Biochemist: The target is a Streptomyces PqqD family peptide modification chaperone, or possibly one domain of it: MLTVAPGVYHADTEQGTAILNTRTGQWLSLAPAATQVWREALRHGSVDGLADRIAVPAGLDPAATQAAVARCVAALLEHGVLIDVARPVARRRRRWWR

The binder is a nanobody, numbered sequentially rather than by an antibody scheme, and starts as: QVQLVESGGGVVQPGRSLRLSCAASGSILFIDIMGWYRQAPGKQRELVASIRTYNGRTNYADSVKGRFTISRDNSKNTMYLQMNSLKPEDTAVYYCYAREQLLSREGGSEYYDYWGQGTQVTVSS

Predicted structure:
């Protein structure tokens, strides 16, 4: 489940999103498309299905759009402004995974 | 990743017009600038015109202001350069350019540049 990292704050801007990571002192600026990814992650805890919702109406290649969304999520994780926390489902022992 | 395909170059007389096209395909979601660069023999590649994909703001080299117009057709993911009042000094290979930027930060930004193969424009008598 994707969520905002501790000590990270964000605000809407004219061009997208401004993000302050108070743990590193870093400011990030997200353009509109990256803002879509950011908002989806925060609202739903995932970006599942976002690429298709963008690509189909815009006539973009869905697979290429999925790769682009994945790269954006990876970048947000690498900068420490998103984190991936454990899901609220029960854990299973490894031998009984389906 | 991103493919850029140019068309529309050629040989024309001074004072005439050409229209260049650049079709973009692939993973173009985060392309934030598209533009045209040109390179004459023995010179460095220089910006001619650019357009920001999210808001349509344009920028032009001083040498082409008032003569060249950049535009986009978002429905076709295609960018155009209308070149009017062409001069011999406009002779160059023209390259379609796209920049991918996921985010920017103070102290540095990560960009990915994509280039077309270029199309020759020759302005001569």
């Amino acid at each position: 489940m994707l969520t905002v990292a501790p000590g990270v704050y964000h605000a809407d801007t004219e061009q997208g999103t401004a993000i302050l990571n108070t743990r590193t002192g870093q400011w990030l600026s997200l353009a509109p498309a990256a803002t879509q990814v950011w908002r989806e992650a925060l609202r739903h805890g995932s970006v599942d299905g976002l690429a298709d919702r963008i690509a189909v109406p815009a006539g973009l290649d869905p697979a290429a759009t999925q790769a682009a969304v994945a790269r954006c999520v990876a970048a947000l994780l690498e900068h420490g402004v998103l984190i991936d926390v454990a899901r609220p489902v029960a854990r299973r022992r490894r031998r009984w995974w389906r | 990743q991103v493919q850029l395909v140019e068309s529309g170059g050629g040989v024309v007389q001074p004072g005439r017009s050409l229209r260049l096209s650049c079709a973009a395909s692939g993973s173009i979601l985060f392309i934030d600038i598209m533009g045209w660069y040109r390179q004459a023999p023995g010179k460095q590649r220089e910006l001619v015109a650019s357009i920001r994909t999210y808001n349509g703001r344009t920028n032009y080299a001083d040498s082409v202001k008032g003569r060249f117009t950049i535009s986009r057709d978002n429905s076709k993911n295609t960018m155009y350069l209308q070149m009017n009042s062409l001069k011999p000094e406009d002779t160059a290979v023209y390259y379609c350019y796209a920049r991918e930027q996921l985010l920017s930060r103070e102290g540095g930004s990560e960009y990915y540049d994509y280039w077309g193969q270029g199309t020759q424009v020759t302005v001569s008598s």

Where does it sit?

Structural biologist: Against target helices bearing A33, A34, V37, A68, R71, C72 and H79, and the neighboring strand from Q26 to L30. CDR1 covers the helices, CDR2 lies by target P32, and CDR3 reaches from the helices to the strand. All structures and binding effects here are computed, not measured.

Biochemist: In CDR1, S27 rests against target A64. Does S to V at position 27 make the nanobody bind better?

Structural biologist: No, it is predicted to bind worse. Valine still meets A64, and binder L102 gains a backbone hydrogen bond with target A31, so the contacts don't explain the loss.

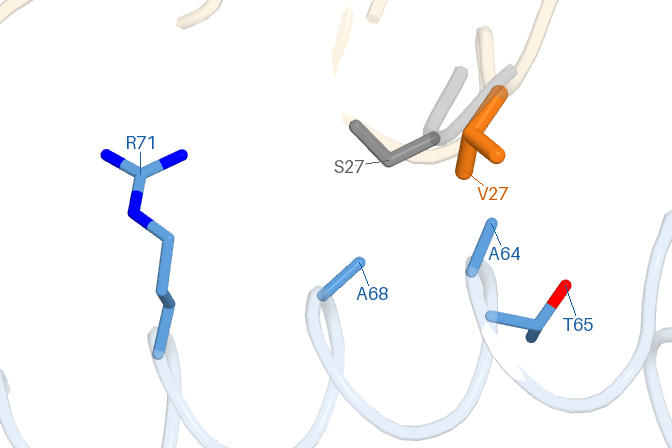
S to V at binder position 27 near target A64, T65, A68 and R71, with the old side chain gray, the new one orange and the target blue. Throughout, dashed lines are the polar contacts of just the one model drawn; a bond that most other predictions lack is treated as absent in the text.

Biochemist: Take S to I at 27, F to G at 30, L to T at 102 and L to E at 103. Besides S27's contact, F30 nestles among target A33, A34, V37, A68 and C72, L102 touches target C72, and L103 meets target L28, L30 and H79. Does binding improve or worsen?

Structural biologist: It worsens sharply in the prediction, with no reliable pose. Stripping so much hydrophobic surface from both loops is the likely cause.

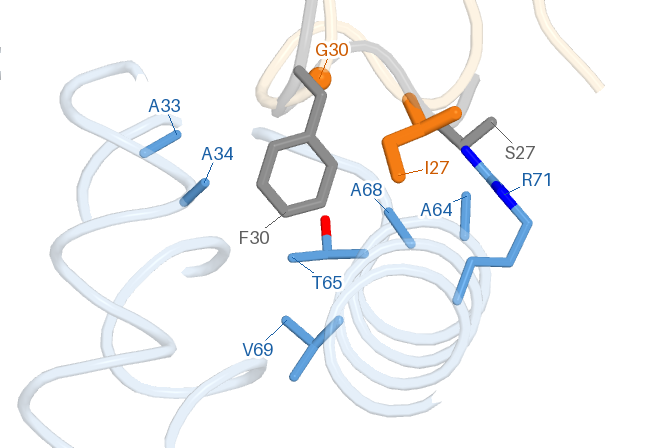
F to G at 30 and S to I at 27, overlaid on the parent's pose, near target A33, A34 and A68.

Biochemist: How would F to V at 30, Y to S at 54, E to Q at 100 and R to G at 105 change engagement? Y54 covers target A31 to A33, E100 forms a salt bridge with target R71, and R105 leans on target L28.

Structural biologist: Predicted engagement weakens greatly, and the placement becomes uncertain. Two aromatic rings and the charge facing R71 go together, so I can't apportion the loss.

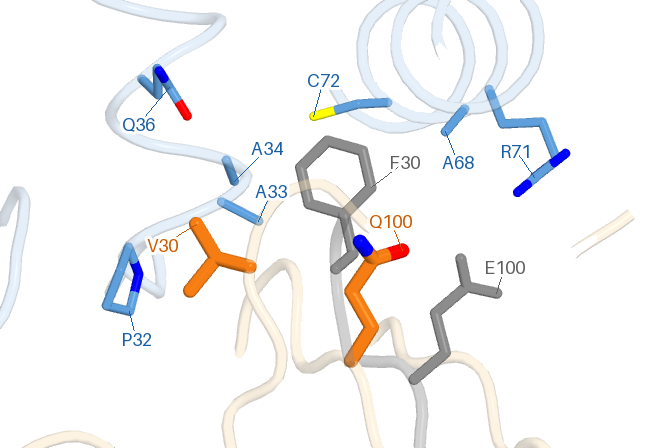
F to V at 30 and E to Q at 100, near target A33, R71 and C72.

Biochemist: G26 only grazes target A64. Does G to L at position 26 strengthen or weaken the complex?

Structural biologist: It weakens the modelled complex. Leucine still just skims A64. Binder S27 and E110 gain hydrogen bonds to target T65 and H79, respectively, while binder Y54 leaves target P32. Perhaps the loop needs glycine's backbone freedom.

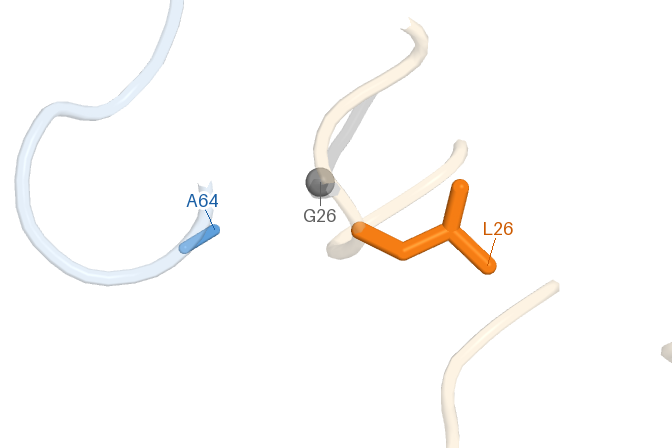
G to L at 26, beside target A64.

Biochemist: Rate G to H at 26, L to D at 29, Y to Q at 54 and L to H at 102. Binder L29 sits against target A33 and I54; the others touch the target as before.

Structural biologist: Very harmful, by prediction, with no dependable pose. Aspartate among nonpolar residues would be costly to desolvate, though it is only one suspect.

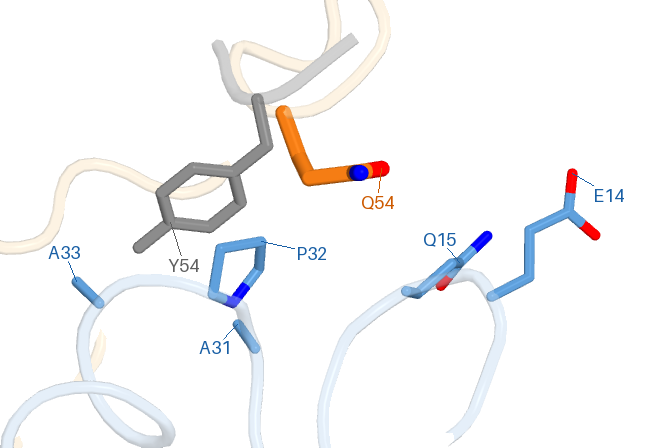
Y to Q at 54, overlaid on the parent's pose, near target A31, P32 and A33.

Biochemist: Binder S104 makes a backbone hydrogen bond with target S29. True or false: L to V at 29, Y to F at 54, L to R at 103 and S to G at 104 would cost binding.

Structural biologist: True, much predicted binding is lost, along with any clear pose. Valine may fall short of target I54, and arginine may suit the target's leucines poorly.

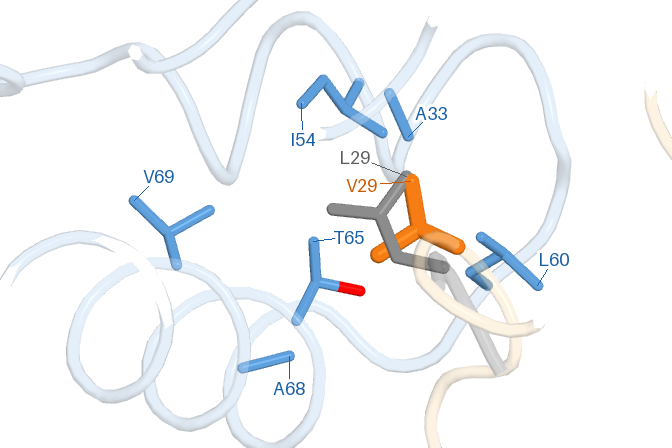
L to V at 29, near target A33, I54 and A68.

Biochemist: Binder I28 touches target L60, and E106 brushes target W27. Do I to L at 28, L to N at 29, F to L at 30 and E to P at 106 help binding?

Structural biologist: No, predicted binding falls steeply, and the model can't place the nanobody with confidence. CDR1's hydrophobic cluster shrinks while proline constrains CDR3, and either could matter.

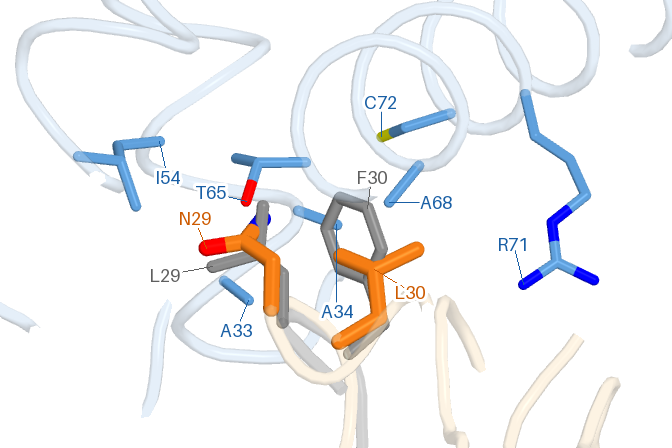
F to L at 30 and L to N at 29, near target A33, I54 and C72.

Biochemist: Consider Y to F at 54, E to D at 100, L to G at 102 and S to L at 104, which face target P32, R71, C72 and S29, respectively. Is binding better or worse?

Structural biologist: Far worse as computed, without a trustworthy pose. Glycine removes the side chain covering C72, but no substitution is isolated.

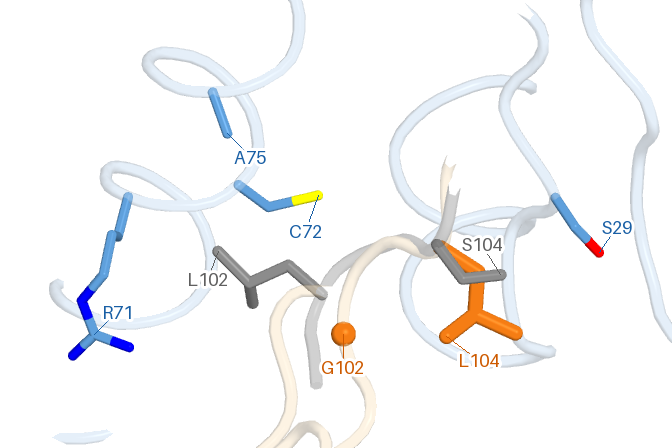
S to L at 104 and L to G at 102, near target S29, R71 and C72.

Biochemist: What happens to engagement with G to D at 26, F to I at 30, L to G at 103 and S to F at 104? The old residues meet both the target's helices and its strand.

Structural biologist: It is expected to weaken severely, and no convincing pose emerges. Shrinking positions 30 and 103 probably loosens the packing in both places.

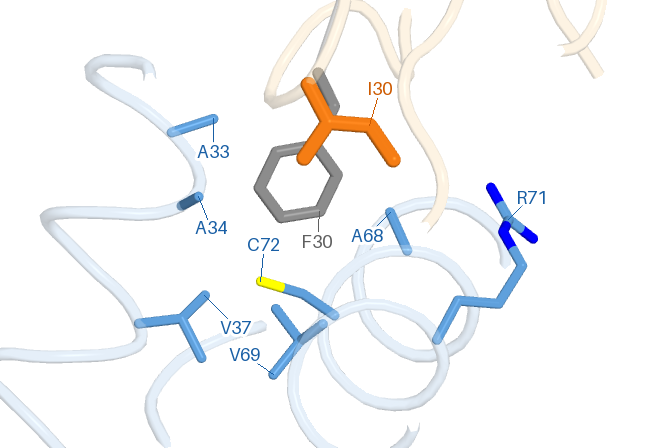
F to I at 30, near target A34, V37 and C72.

Biochemist: R105 lies against target L28. Does R to Q at position 105 alone strengthen or weaken the complex?

Structural biologist: Neither, according to the prediction. Glutamine trades that packing for a hydrogen bond to target Q26, apparently an even exchange. The starting design remains the parent.

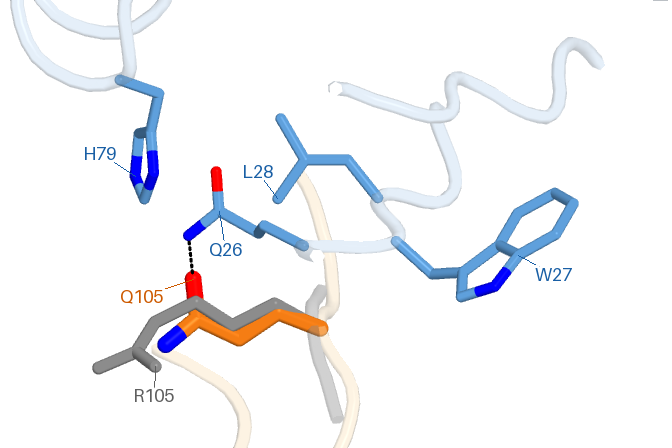
R to Q at 105, near target Q26 and L28.

Biochemist: Rate L to F at 102, L to Y at 103, S to I at 104 and E to D at 110. The first three meet target C72, L28, L30, H79 and S29; E110 has no steady partner.

Structural biologist: Beneficial, the model predicts, and this becomes the parent. F102 spreads over target R71, C72 and A75 and makes a backbone hydrogen bond with target A31. Y103 keeps leucine's contacts and adds a hydrogen bond to H79. I104 retains the backbone bond with S29, D110 grazes H79, and binder F30 reaches target V69. The rings plausibly fill this surface better, though the credit belongs to the set.

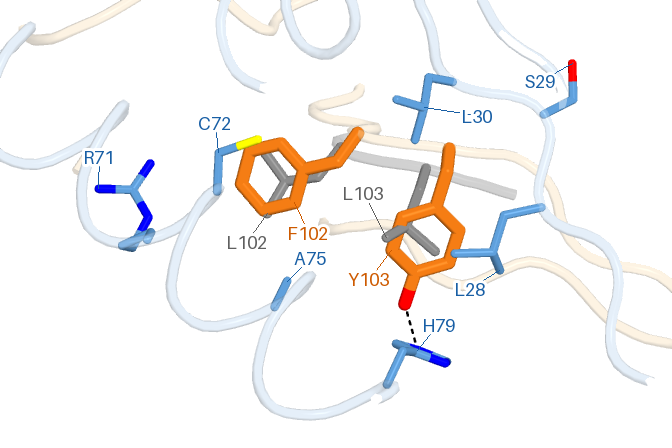
L to F at 102 and L to Y at 103, near target L28, L30, C72 and H79.

Biochemist: True or false: S to N at 27, F to Y at 30, E to L at 100 and F to Y at 102 would cost this parent binding. Both phenylalanines touch target C72, and E100 still pairs with R71.

Structural biologist: True, the predicted loss is large and the pose unresolved. Hydroxyls may fit badly on these mostly nonpolar patches, and leucine cannot form the salt bridge.

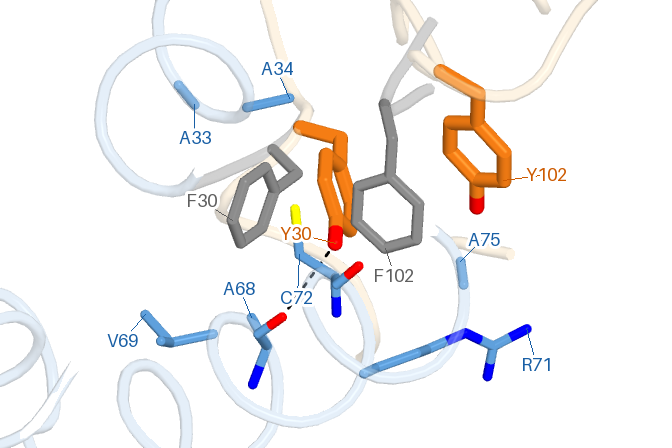
F to Y at both 30 and 102, near target A34, A68 and C72.

Biochemist: E106 now shares a backbone hydrogen bond with target W27. Does E to G at position 106 make it bind better?

Structural biologist: Yes, predicted binding goes up, giving a new parent. Glycine keeps that bond, and its backbone adds one to target Q26. Its flexibility probably lets CDR3 settle along the strand.

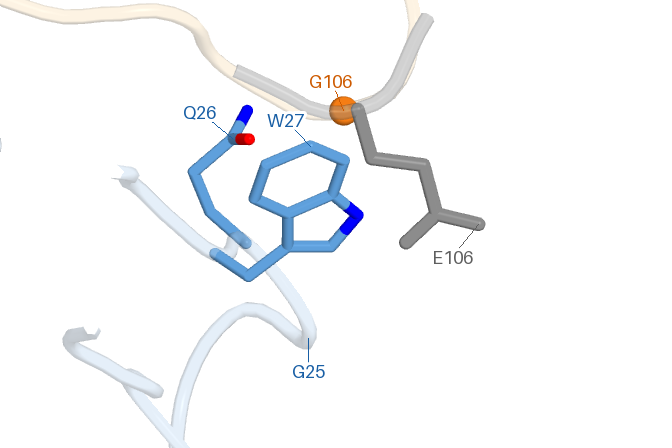
E to G at 106, beside target Q26 and W27.

Biochemist: G26 lightly touches target D61 and A64. Does G to N at position 26 improve or worsen binding?

Structural biologist: It worsens modelled binding. Asparagine only brushes A64. Like leucine, it finds no real partner, which again suggests that glycine suits the loop's shape.

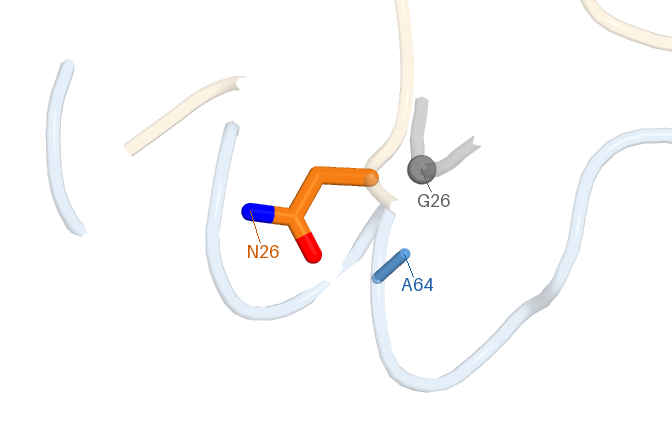
G to N at 26, beside target A64.

Biochemist: How would F to L at 102, Y to L at 103, I to S at 104 and G to E at 106 change engagement? The parent's residues span the target's helix and strand, from H79 to Q26.

Structural biologist: Predicted engagement weakens greatly. L102 touches only target C72, and L103 loses target L28 and the hydrogen bond to H79. S104 keeps its backbone bond, but E106 merely skims target W27. In CDR1, I28 gains target L60, while S27 loses target T65 and F30 loses target V37. These reversions leave only D110 changed from the start, so it seems unable to carry the gains alone.

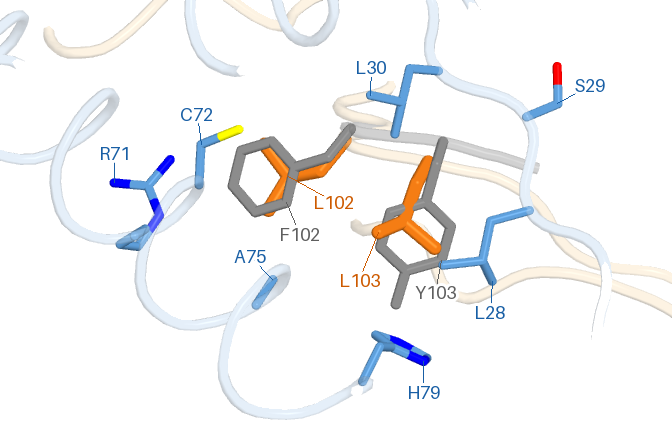
Y to L at 103 and F to L at 102, near target L28, C72 and H79.

Biochemist: Take S to D at 27, E to D at 100, Q to D at 101 and Y to S at 112. S27 touches target A64 and hydrogen-bonds to T65, E100 pairs with R71, Q101 grazes target A31, and Y112 has no steady contact. Is the complex stronger or weaker?

Structural biologist: Stronger, as predicted, so this becomes the parent. D27 lies against target A68 and joins D100 in salt-bridging R71. D101 and S112 make no lasting contact. Binder I28 gains target L60 and I104 gains target L30 and A31, while F30 loses target V69 and G106 its bond with target W27. Flanking R71 with acids is a plausible reason, though not isolated.

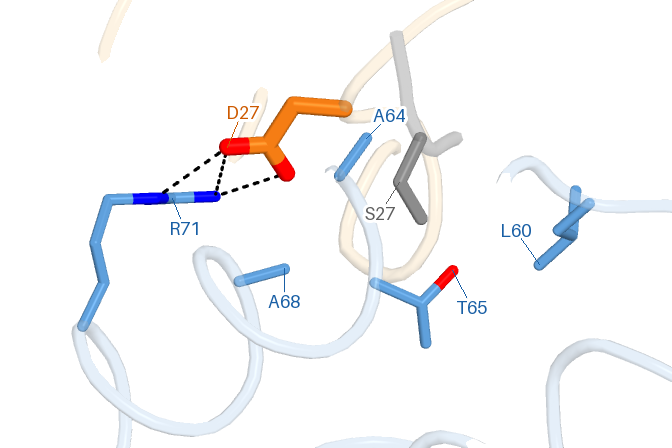
S to D at 27, near target T65, A68 and R71.

Biochemist: Rate D to Y at 27, F to V at 30, Y to F at 103 and R to Y at 105. D27 pairs with R71, F30 fills its helical patch, Y103 hydrogen-bonds to H79, and R105's backbone bonds with target S29.

Structural biologist: Very harmful in the prediction, with no reliable pose. A salt-bridging acid, a packed ring and a bonding hydroxyl all disappear, and any could contribute.

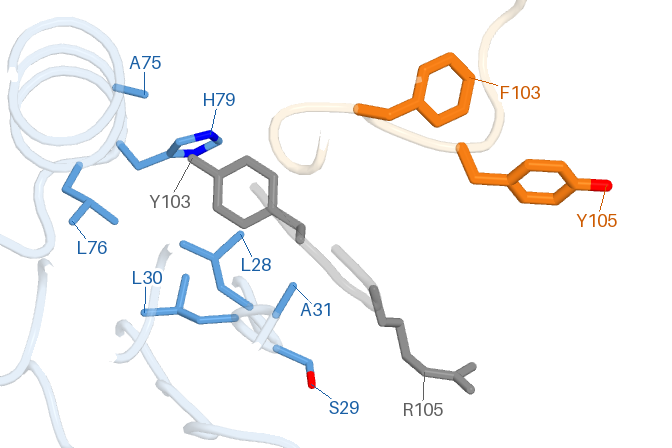
Y to F at 103 and R to Y at 105, overlaid on the parent's pose, near target L28, S29 and H79.

Biochemist: Which design is best overall?

Structural biologist: The one carrying D27, D100, D101, F102, Y103, I104, G106, D110 and S112. It is predicted to bind far better than the start, with a confidently modelled interface: QVQLVESGGGVVQPGRSLRLSCAASGDILFIDIMGWYRQAPGKQRELVASIRTYNGRTNYADSVKGRFTISRDNSKNTMYLQMNSLKPEDTAVYYCYARDDFYIRGGGSDYSDYWGQGTQVTVSS

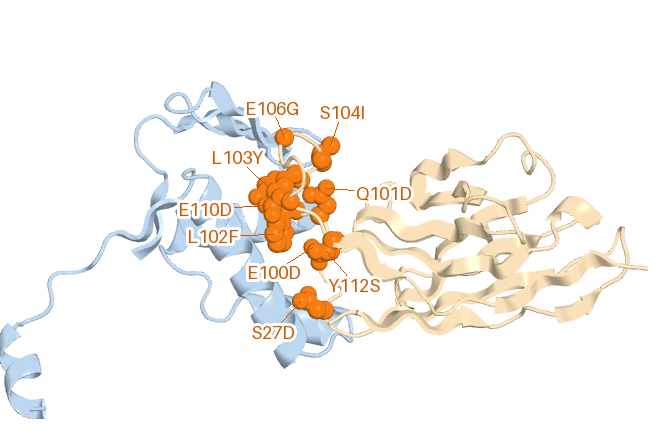
The whole final complex, with the target pale blue, the binder pale orange and side chains changed from the start as orange spheres.

Biochemist: So what does this target want from a binder?

Structural biologist: The predictions favor hydrophobic CDR1 side chains: I28 against target L60, L29 against target A33 and I54, and F30 among target A34, V37, A68 and C72. Binder Y54 covers target A31 and P32, and acids at binder 27 and 100 meet target R71.

In CDR3, they favor phenylalanine at 102 over target C72 and A75, and tyrosine at 103, which covers target L28 and L30 and, like binder D110, hydrogen-bonds to target H79. Binder 104 to 106 follow the target strand through backbone hydrogen bonds, with isoleucine adding packing at 104 and glycine preferred at 106. Position 105 tolerated glutamine in the starting design.

They argue against replacing binder G26 or putting valine at 27. They also discourage shrinking the hydrophobic side chains, making them charged, or removing the acids facing R71, though that evidence comes from combined substitutions.